Mutating a helical minibinder against an ABC transporter ATPase

The starting design was a 64-residue minibinder with three helices, each touching the target, an ABC transporter ATPase from unclassified Crocinitomicaceae. The target sequence may be one domain of that protein.

Target: MIFKSLHPHSKIWIYISSIPINNSYKEEISLLFKKFNDEWKSHGEKISGSLKFIGNNIVVIGANYLGGDMCGRSVDAQVRFVSQIDQELGLDLLNRNNLAFSILDKINIFSFSEIENLIKEDKINRRTRFYNNYCSKNSDSLQLPFGDSPLGSRYFS

Starting design: NETEEVELFETFFDVLYSGKMSKADVRRWEDAAERWNNAGDEDQEAIEAEQEALAKEFVAKWAQ

Folding the sequences together gives this model.
Amino acid sequence: MIFKSLHPHSKIWIYISSIPINNSYKEEISLLFKKFNDEWKSHGEKISGSLKFIGNNIVVIGANYLGGDMCGRSVDAQVRFVSQIDQELGLDLLNRNNLAFSILDKINIFSFSEIENLIKEDKINRRTRFYNNYCSKNSDSLQLPFGDSPLGSRYFS
Amino acid sequence: NETEEVELFETFFDVLYSGKMSKADVRRWEDAAERWNNAGDEDQEAIEAEQEALAKEFVAKWAQ
Repeated sequence: MIFKSLHPHSKIWIYISSIPINNSYKEEISLLFKKFNDEWKSHGEKISGSLKFIGNNIVVIGANYLGGDMCGRSVDAQVRFVSQIDQELGLDLLNRNNLAFSILDKINIFSFSEIENLIKEDKINRRTRFYNNYCSKNSDSLQLPFGDSPLGSRYFS
Repeated sequence: NETEEVELFETFFDVLYSGKMSKADVRRWEDAAERWNNAGDEDQEAIEAEQEALAKEFVAKWAQ
């Protein structure tokens, strides 16, 4: 489970910055998220949200499962929160081309456009640990072998 | 394993939402969740171990 405080069916969003998030920025993001979370609602009901950091490049947001689908306005609200963070702190969390790998227990950020060359140069392979950028539920595995991921499976047969 | 963890927490949240748990045990869960939200990355792992232990205790106690 990604968040033990949230129901297994809770919605998850993973955001990857190529620009490192230092501890001062983590504190500021956490404070801003508490304010956002106090106001966060779906269909007029309060959402119990959580936010966590993975290393210095990854932000994961979760919304507690309320027994149904979230409305589009509640999903858009957390995207706007992340957009505010990018703008205020000079991060690129909304750049969907940022991909995160764990190599020798360190997070490495690569652009989607680099992946074919990294495979050809044997810098990454099907077994390289990958942060699943399509992770959408709290019960999903956040990290898995690249070849087993939706994205990575396209490069290996 | 991850499948066992997911099953544990599915059962736990069913129990939590059922209204069967005592107010004191609900508060113990809520306090752990709040401490997790206020903790830095390094402290969150220890709190997560506590949350798993609480989920096991409450499933055993309240899922009759």

Every structure and every statement about binding here came from computational prediction, not measurement.

The binder sat mainly against the target's N-terminal loop. On helix 1, E5, F9, E10 and F13 followed the stretch from target M1 to H9, while E2, V6 and Y17 reached target S141, S139 and N64, respectively. Binder F9, W29, E48, Q51 and E52 surrounded target K4. On helix 2, W36 lay against target F3 and K52, and on helix 3, D41 paired with target K26.

When W29->Y + N38->E + E52->R was applied to the starting design, predicted binding weakened. Y29 traded packing against target K4 for a hydrogen bond to the target S5 backbone, E38 lost the hydrogen bond to target K34, and R52 lost the salt bridge to target K4. Binder E5 left target M1 to pair with that lysine. Reversing a charge beside it was plausibly costly, though this mutation was not tried alone.

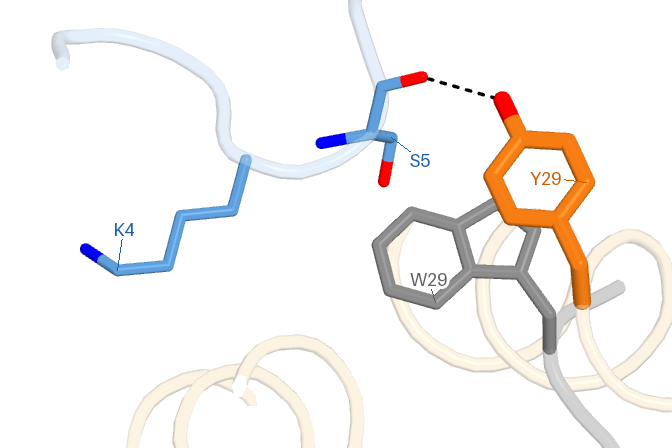
W29->Y beside target K4 and S5, with the old side chain gray, the new one orange and target residues blue. The close-ups each come from a single predicted structure, whose polar contacts are dashed; the description keeps to bonds found in a majority of the models.

For the Q51->W variant, binding was expected to be far weaker than the starting design's. On helix 3, Q51 had rested against target K4 and hydrogen-bonded to target S5. The variant could not be placed reliably, so it is only an inference that the bulky ring suited this polar spot poorly.

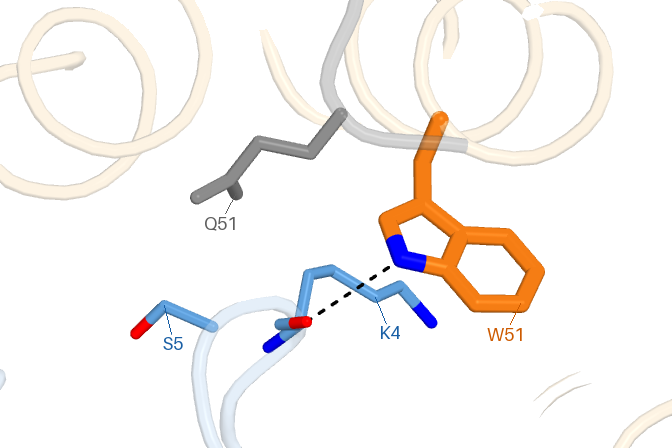
Q51->W near target K4 and S5.

Carrying E5->D + A33->L + E48->N, the binder was greatly impaired in predicted binding. E5 had hydrogen-bonded to the target M1 backbone, A33 had grazed target S5, and E48 had touched target K4 and formed a salt bridge with target K52. Shorter reach, added bulk or lost charge could each have mattered, but no dependable pose emerged to distinguish them.

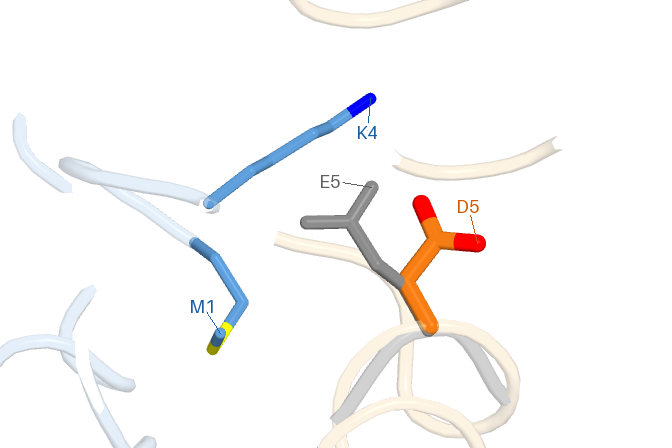
E5->D near target M1 and K4, with the variant laid onto the earlier design's pose.

Modeling suggested that, upon D41->Q, the binder gained affinity. The salt bridge to target K26 became a hydrogen bond, and Q41 also reached the backbone of target F53, on a strand. Nearby, binder N37 gained a hydrogen bond to target S50. Glutamine is longer than aspartate and can donate as well as accept hydrogen bonds, which probably let it link the target's helix and strand. This became the best design so far.

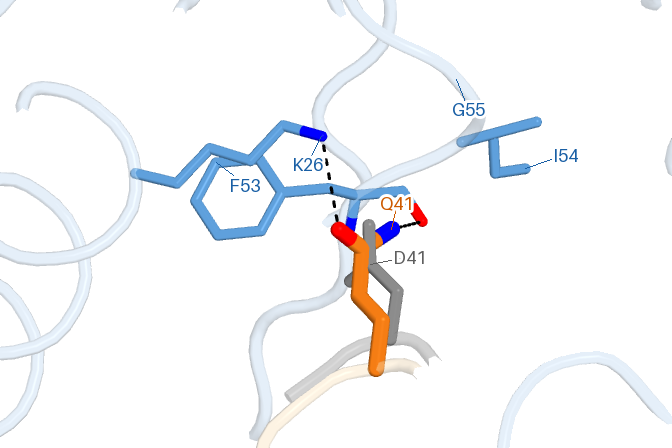
D41->Q with target K26, F53, I54 and G55.

When F13->H was added to that design, predicted binding weakened sharply. H13 kept the packing against target L6, H7 and P8 and added a hydrogen bond to the target H7 backbone, while binder N38 lost its bond to target K34. These contacts did not readily explain so large a loss.

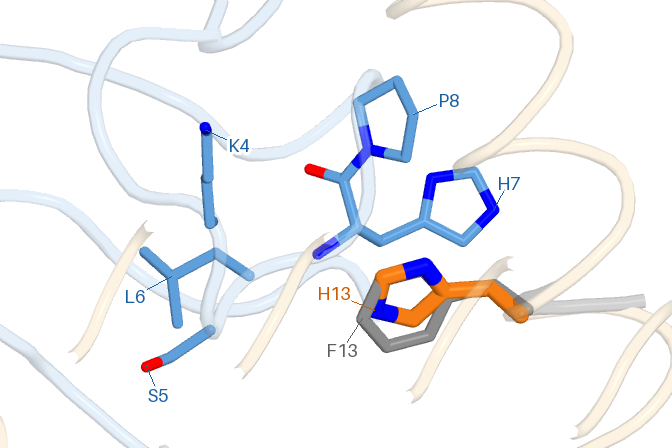
F13->H along the target loop from K4 to P8.

For the V6->T variant, binding was expected to be weaker than that of the best design so far. This helix 1 position shifted its packing from target S139 to target P8, and the bond between binder N38 and target K34 again disappeared. Threonine replaces one of valine's methyl groups with a hydroxyl, which may have suited a packing role less well.

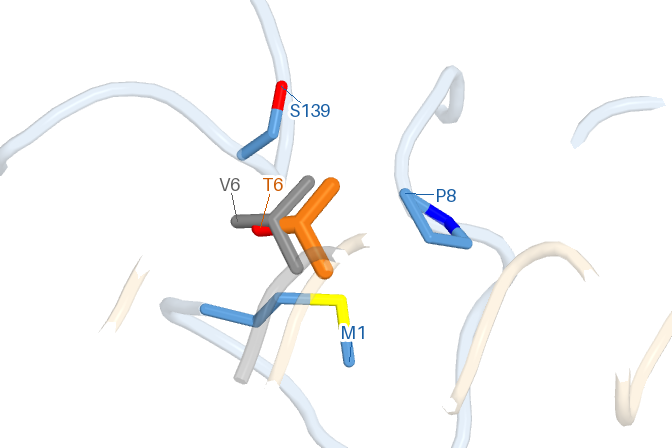
V6->T among target M1, P8 and S139.

With Q51->M, the binder was severely impaired in modeled binding. M51 lay against target S5 without hydrogen-bonding to it, and the contact with target K4 was gone. Methionine is close to glutamine in size but lacks the amide. Taken with the tryptophan result, this suggested that the position depended on the amide's polar chemistry.

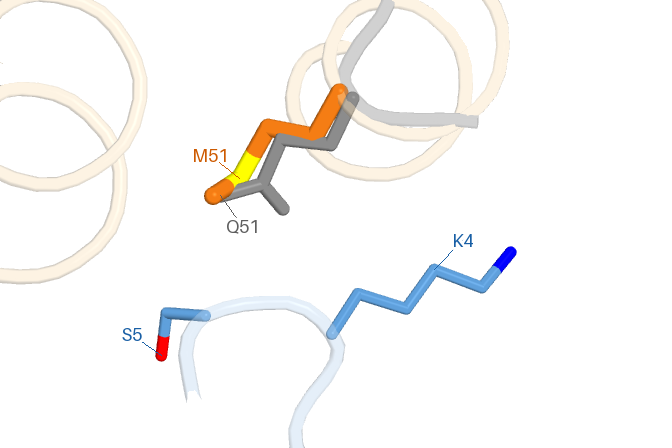
Q51->M beside target K4 and S5.

Modeling indicated that E10->F + F13->H + Y17->Q cost the binder affinity. F10 touched target P8, H9 and S139 but could not keep the hydrogen bond to target H9. H13 bonded to the backbone of target K4 and L6, while Q17 gave up the tyrosine's bonds to target N64 and Y65. Binder E5, V6 and F9 also lost contacts, so the effects spread along helix 1 and could not be assigned to one mutation.

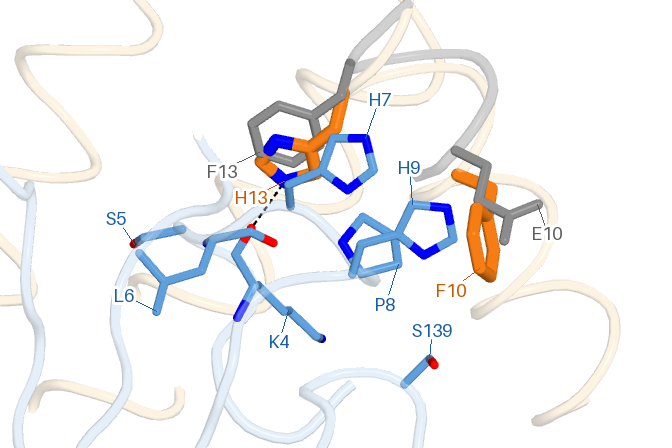
F13->H and E10->F with target K4 through H9 and S139.

When F9->A + N37->F + Q41->A was applied, computed binding fell steeply. The small A9 still touched target M1 and P8 but no longer reached target K4. F37 exchanged a hydrogen bond to target S50 for packing against target F33 and K34, and A41 lost the bonds to target K26 and F53. Removing the polar links to the target's strand probably contributed, though the mutations were not separated.

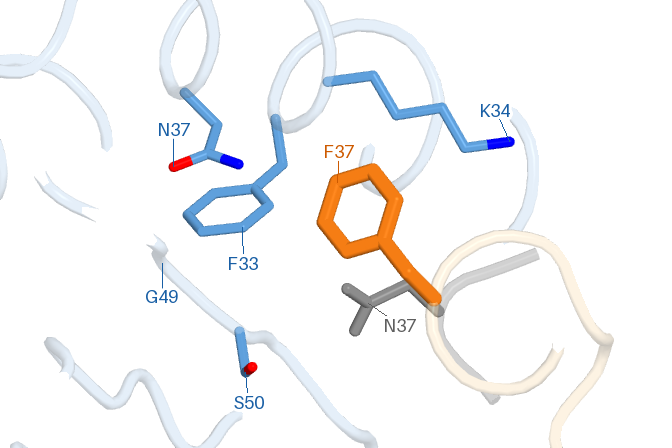
N37->F near target F33, K34, G49 and S50.

For E2->Q + E10->N + W36->S, expected binding was far below that of the best design so far. Q2 kept the bond to target S141 and added one to the target S139 backbone. However, N10 lost the bond to target H9, S36 left target F3 and K52 without the tryptophan's broad packing surface, and binder Q51 let go of target S5. Any of these losses could have outweighed the new bond.

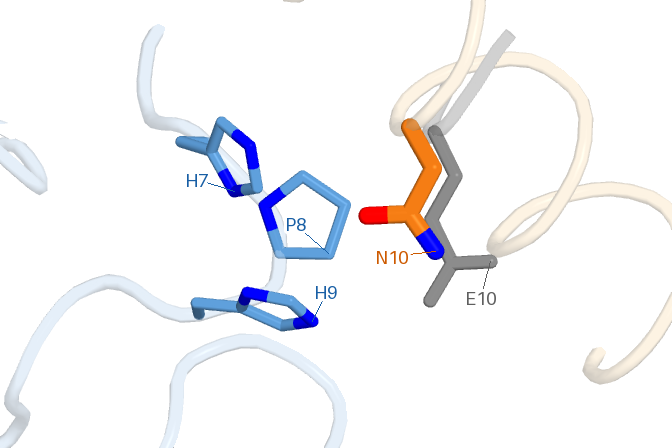
E10->N beside target H7, P8 and H9.

Carrying F13->H + Y17->Q + N37->Q, the binder was improved in predicted binding. H13 hydrogen-bonded to the backbone of target K4 and L6, a pairing suited to histidine's two ring nitrogens. Q17 kept only the tyrosine's bond to the target Y65 backbone, and the longer Q37 bonded to the target L51 backbone in place of target S50. Binder D14 gained a bond to target H7, while binder V6 and W29 gained packing against target M1 and K4, respectively.

H13 had been unfavorable alone, and also alongside Q17 and F10, so the benefit could be credited only to the combination. These three mutations were carried forward with Q41 as the best design so far.

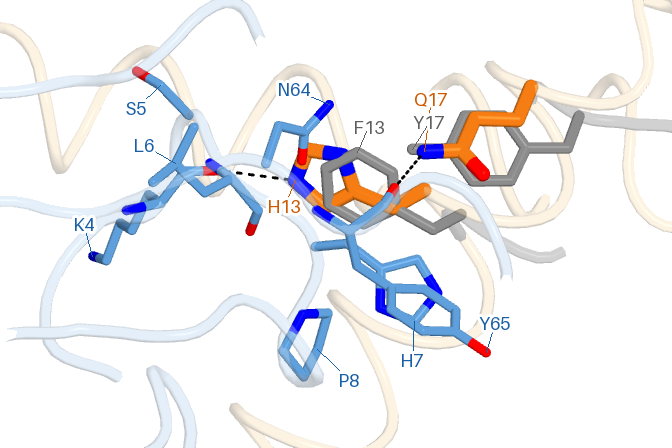
F13->H and Y17->Q with target K4 through P8, N64 and Y65.

When E10->F was applied to this new design, predicted binding weakened greatly. The ring lay against target H7, P8 and H9, but the hydrogen bond to target H9 vanished. Binder V6 also came away from target S139, and binder Q51 from target K4. Extra nonpolar contact apparently could not replace what glutamate supplied.

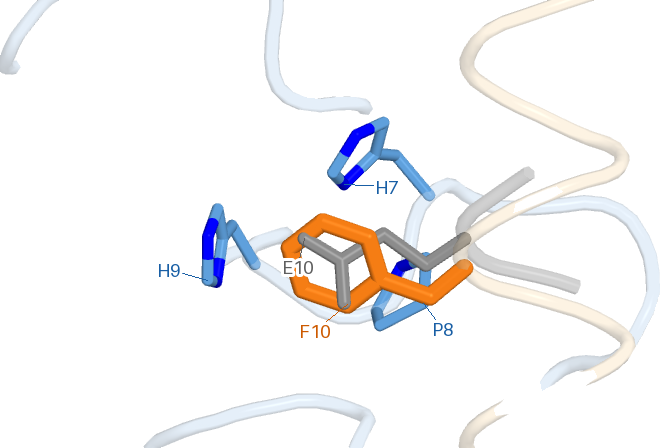
E10->F against target H7, P8 and H9.

The E10->F + E48->D + W62->Y variant was expected to bind far more weakly than the best design so far. F10 again lacked the bond to target H9. The shorter D48 still touched target K4 but lost both the backbone hydrogen bond with it and the salt bridge to target K52. Position 62 had no lasting contact with either side chain, and binder D14 and Q17 lost their hydrogen bonds. Since F10 alone was very costly, the share of the other mutations was unclear.

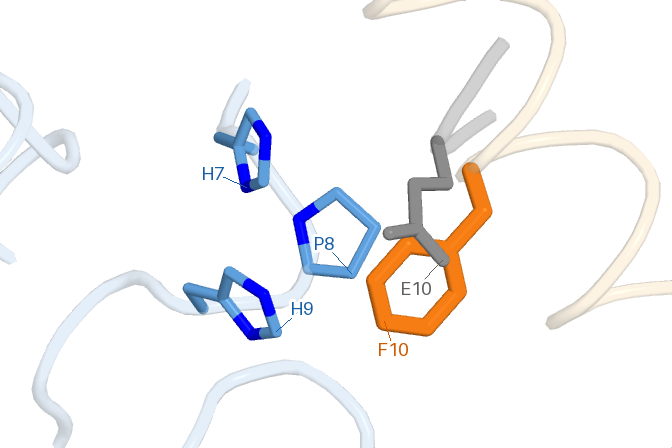
E10->F with target H7, P8 and H9.

Carrying E10->F + W29->F + Q51->M, the binder was heavily impaired in computed binding. The replaced residues had contacted target K4, S5, P8 and H9, but the variant's placement was too uncertain to read new contacts. F10 and M51 had each been damaging alone, so the result said little about F29.

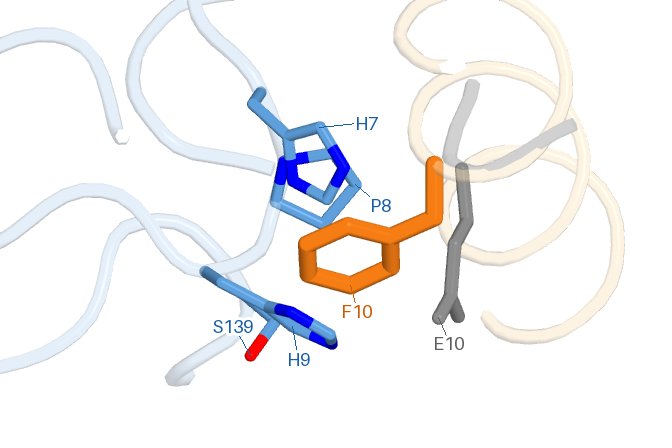
E10->F near target H7, P8, H9 and S139, with the variant laid onto the earlier design's pose.

Modeling suggested that, upon F9->W, the binder lost much of its affinity. W9 touched target M1 and K4 as phenylalanine had, but binder E5 lost its hold on target M1, and binder E2 its bond to target S141. The larger ring may have pushed the start of helix 1 away from the target.

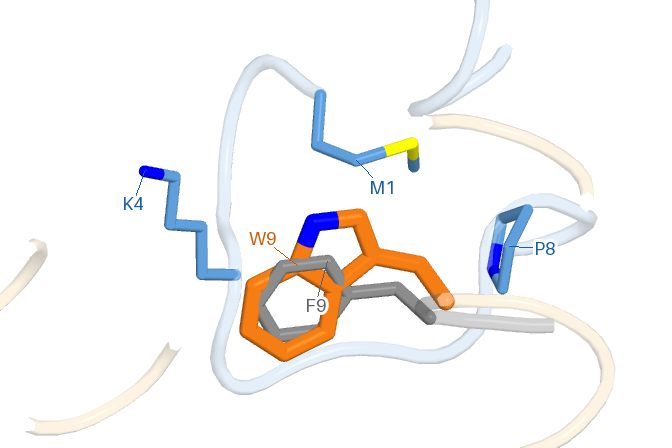
F9->W among target M1, K4 and P8.

When E2->H + W29->Q + E52->L was applied, predicted binding dropped sharply. E2 had bonded to target S141, while W29 had supplied packing and E52 a salt bridge at target K4. No trustworthy pose was found. Leucine cannot balance a lysine's charge, which offered one possible cause, consistent with the earlier variant containing R52.

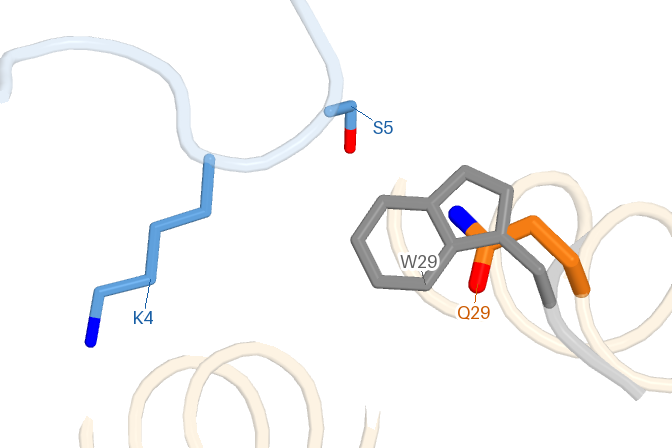
W29->Q near target K4 and S5, with the variant laid onto the earlier design's pose.

For the N38->Q variant, binding was expected to be about on par with the best design so far. On helix 2, N38 had by now only brushed target K34, and Q38 made no consistent contact, so there was probably little to lose. The mutation was not kept.

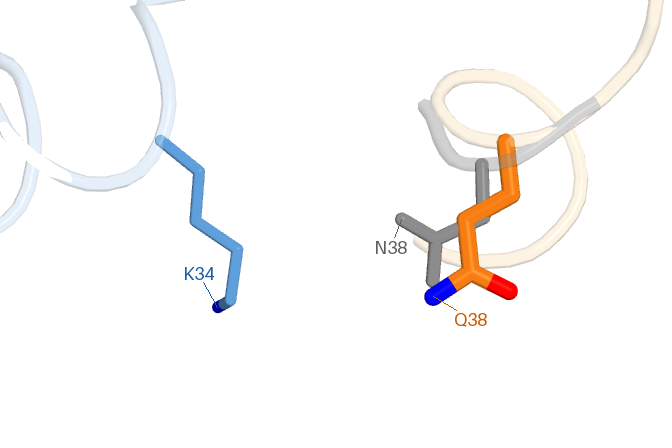
N38->Q near target K34.

With W29->F, the binder was essentially unchanged in predicted binding. The smaller ring rested against target S5 instead of K4. Binder Q41 lost a bond to the target G55 backbone, and binder E48 lost its backbone bond with target K4 and its salt bridge to target K52. The contacts did not explain why these losses cost so little. W29 was retained.

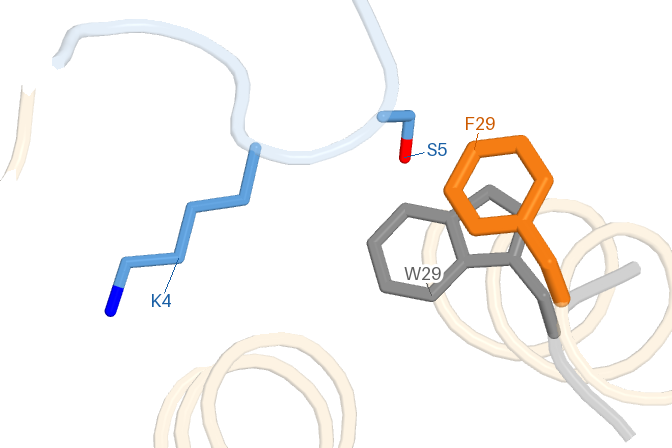
W29->F beside target K4 and S5.

The best design overall carried F13->H + Y17->Q + N37->Q + D41->Q. It was predicted to bind far better than the starting design, with a confidently modeled interface.

Final design: NETEEVELFETFHDVLQSGKMSKADVRRWEDAAERWQNAGQEDQEAIEAEQEALAKEFVAKWAQ

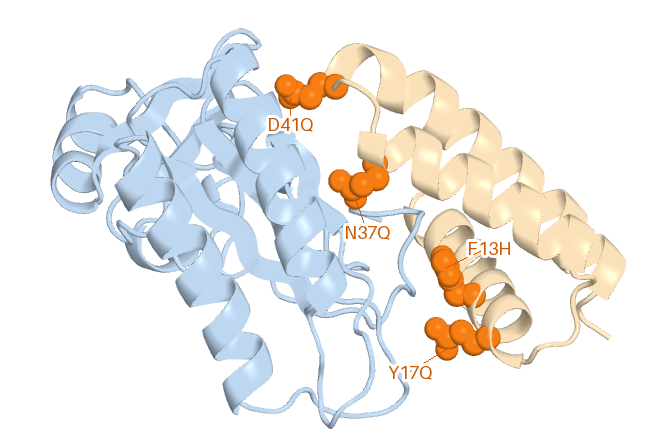
The final complex, with the target pale blue, the binder pale orange and side chains that differ from the start shown as orange spheres.

The predictions favored a binder that surrounded target K4 and hydrogen-bonded to the target's exposed backbone. Around that lysine, the clearest preferences were for glutamine at binder position 51 and for phenylalanine over tryptophan at 9, while either of those rings served at 29. Along helix 1, glutamate was favored at 10, facing target H9, and valine at 6. Binder E2, E5, W36, E48 and E52 also carried contacts, but were mutated only in groups, so their individual importance was less certain.

The predicted gains came with polar side chains able to reach backbone groups: glutamine at 41 by the target's strand, and histidine at 13 as a set with glutamines at 17 and 37. The predictions argued against introducing that histidine alone, enlarging the ring at 9, or replacing the hydrogen-bonding side chains at 10 and 51 with hydrophobic ones. More tentatively, they also argued against shortening or removing the acidic side chains that faced target K4 and K52.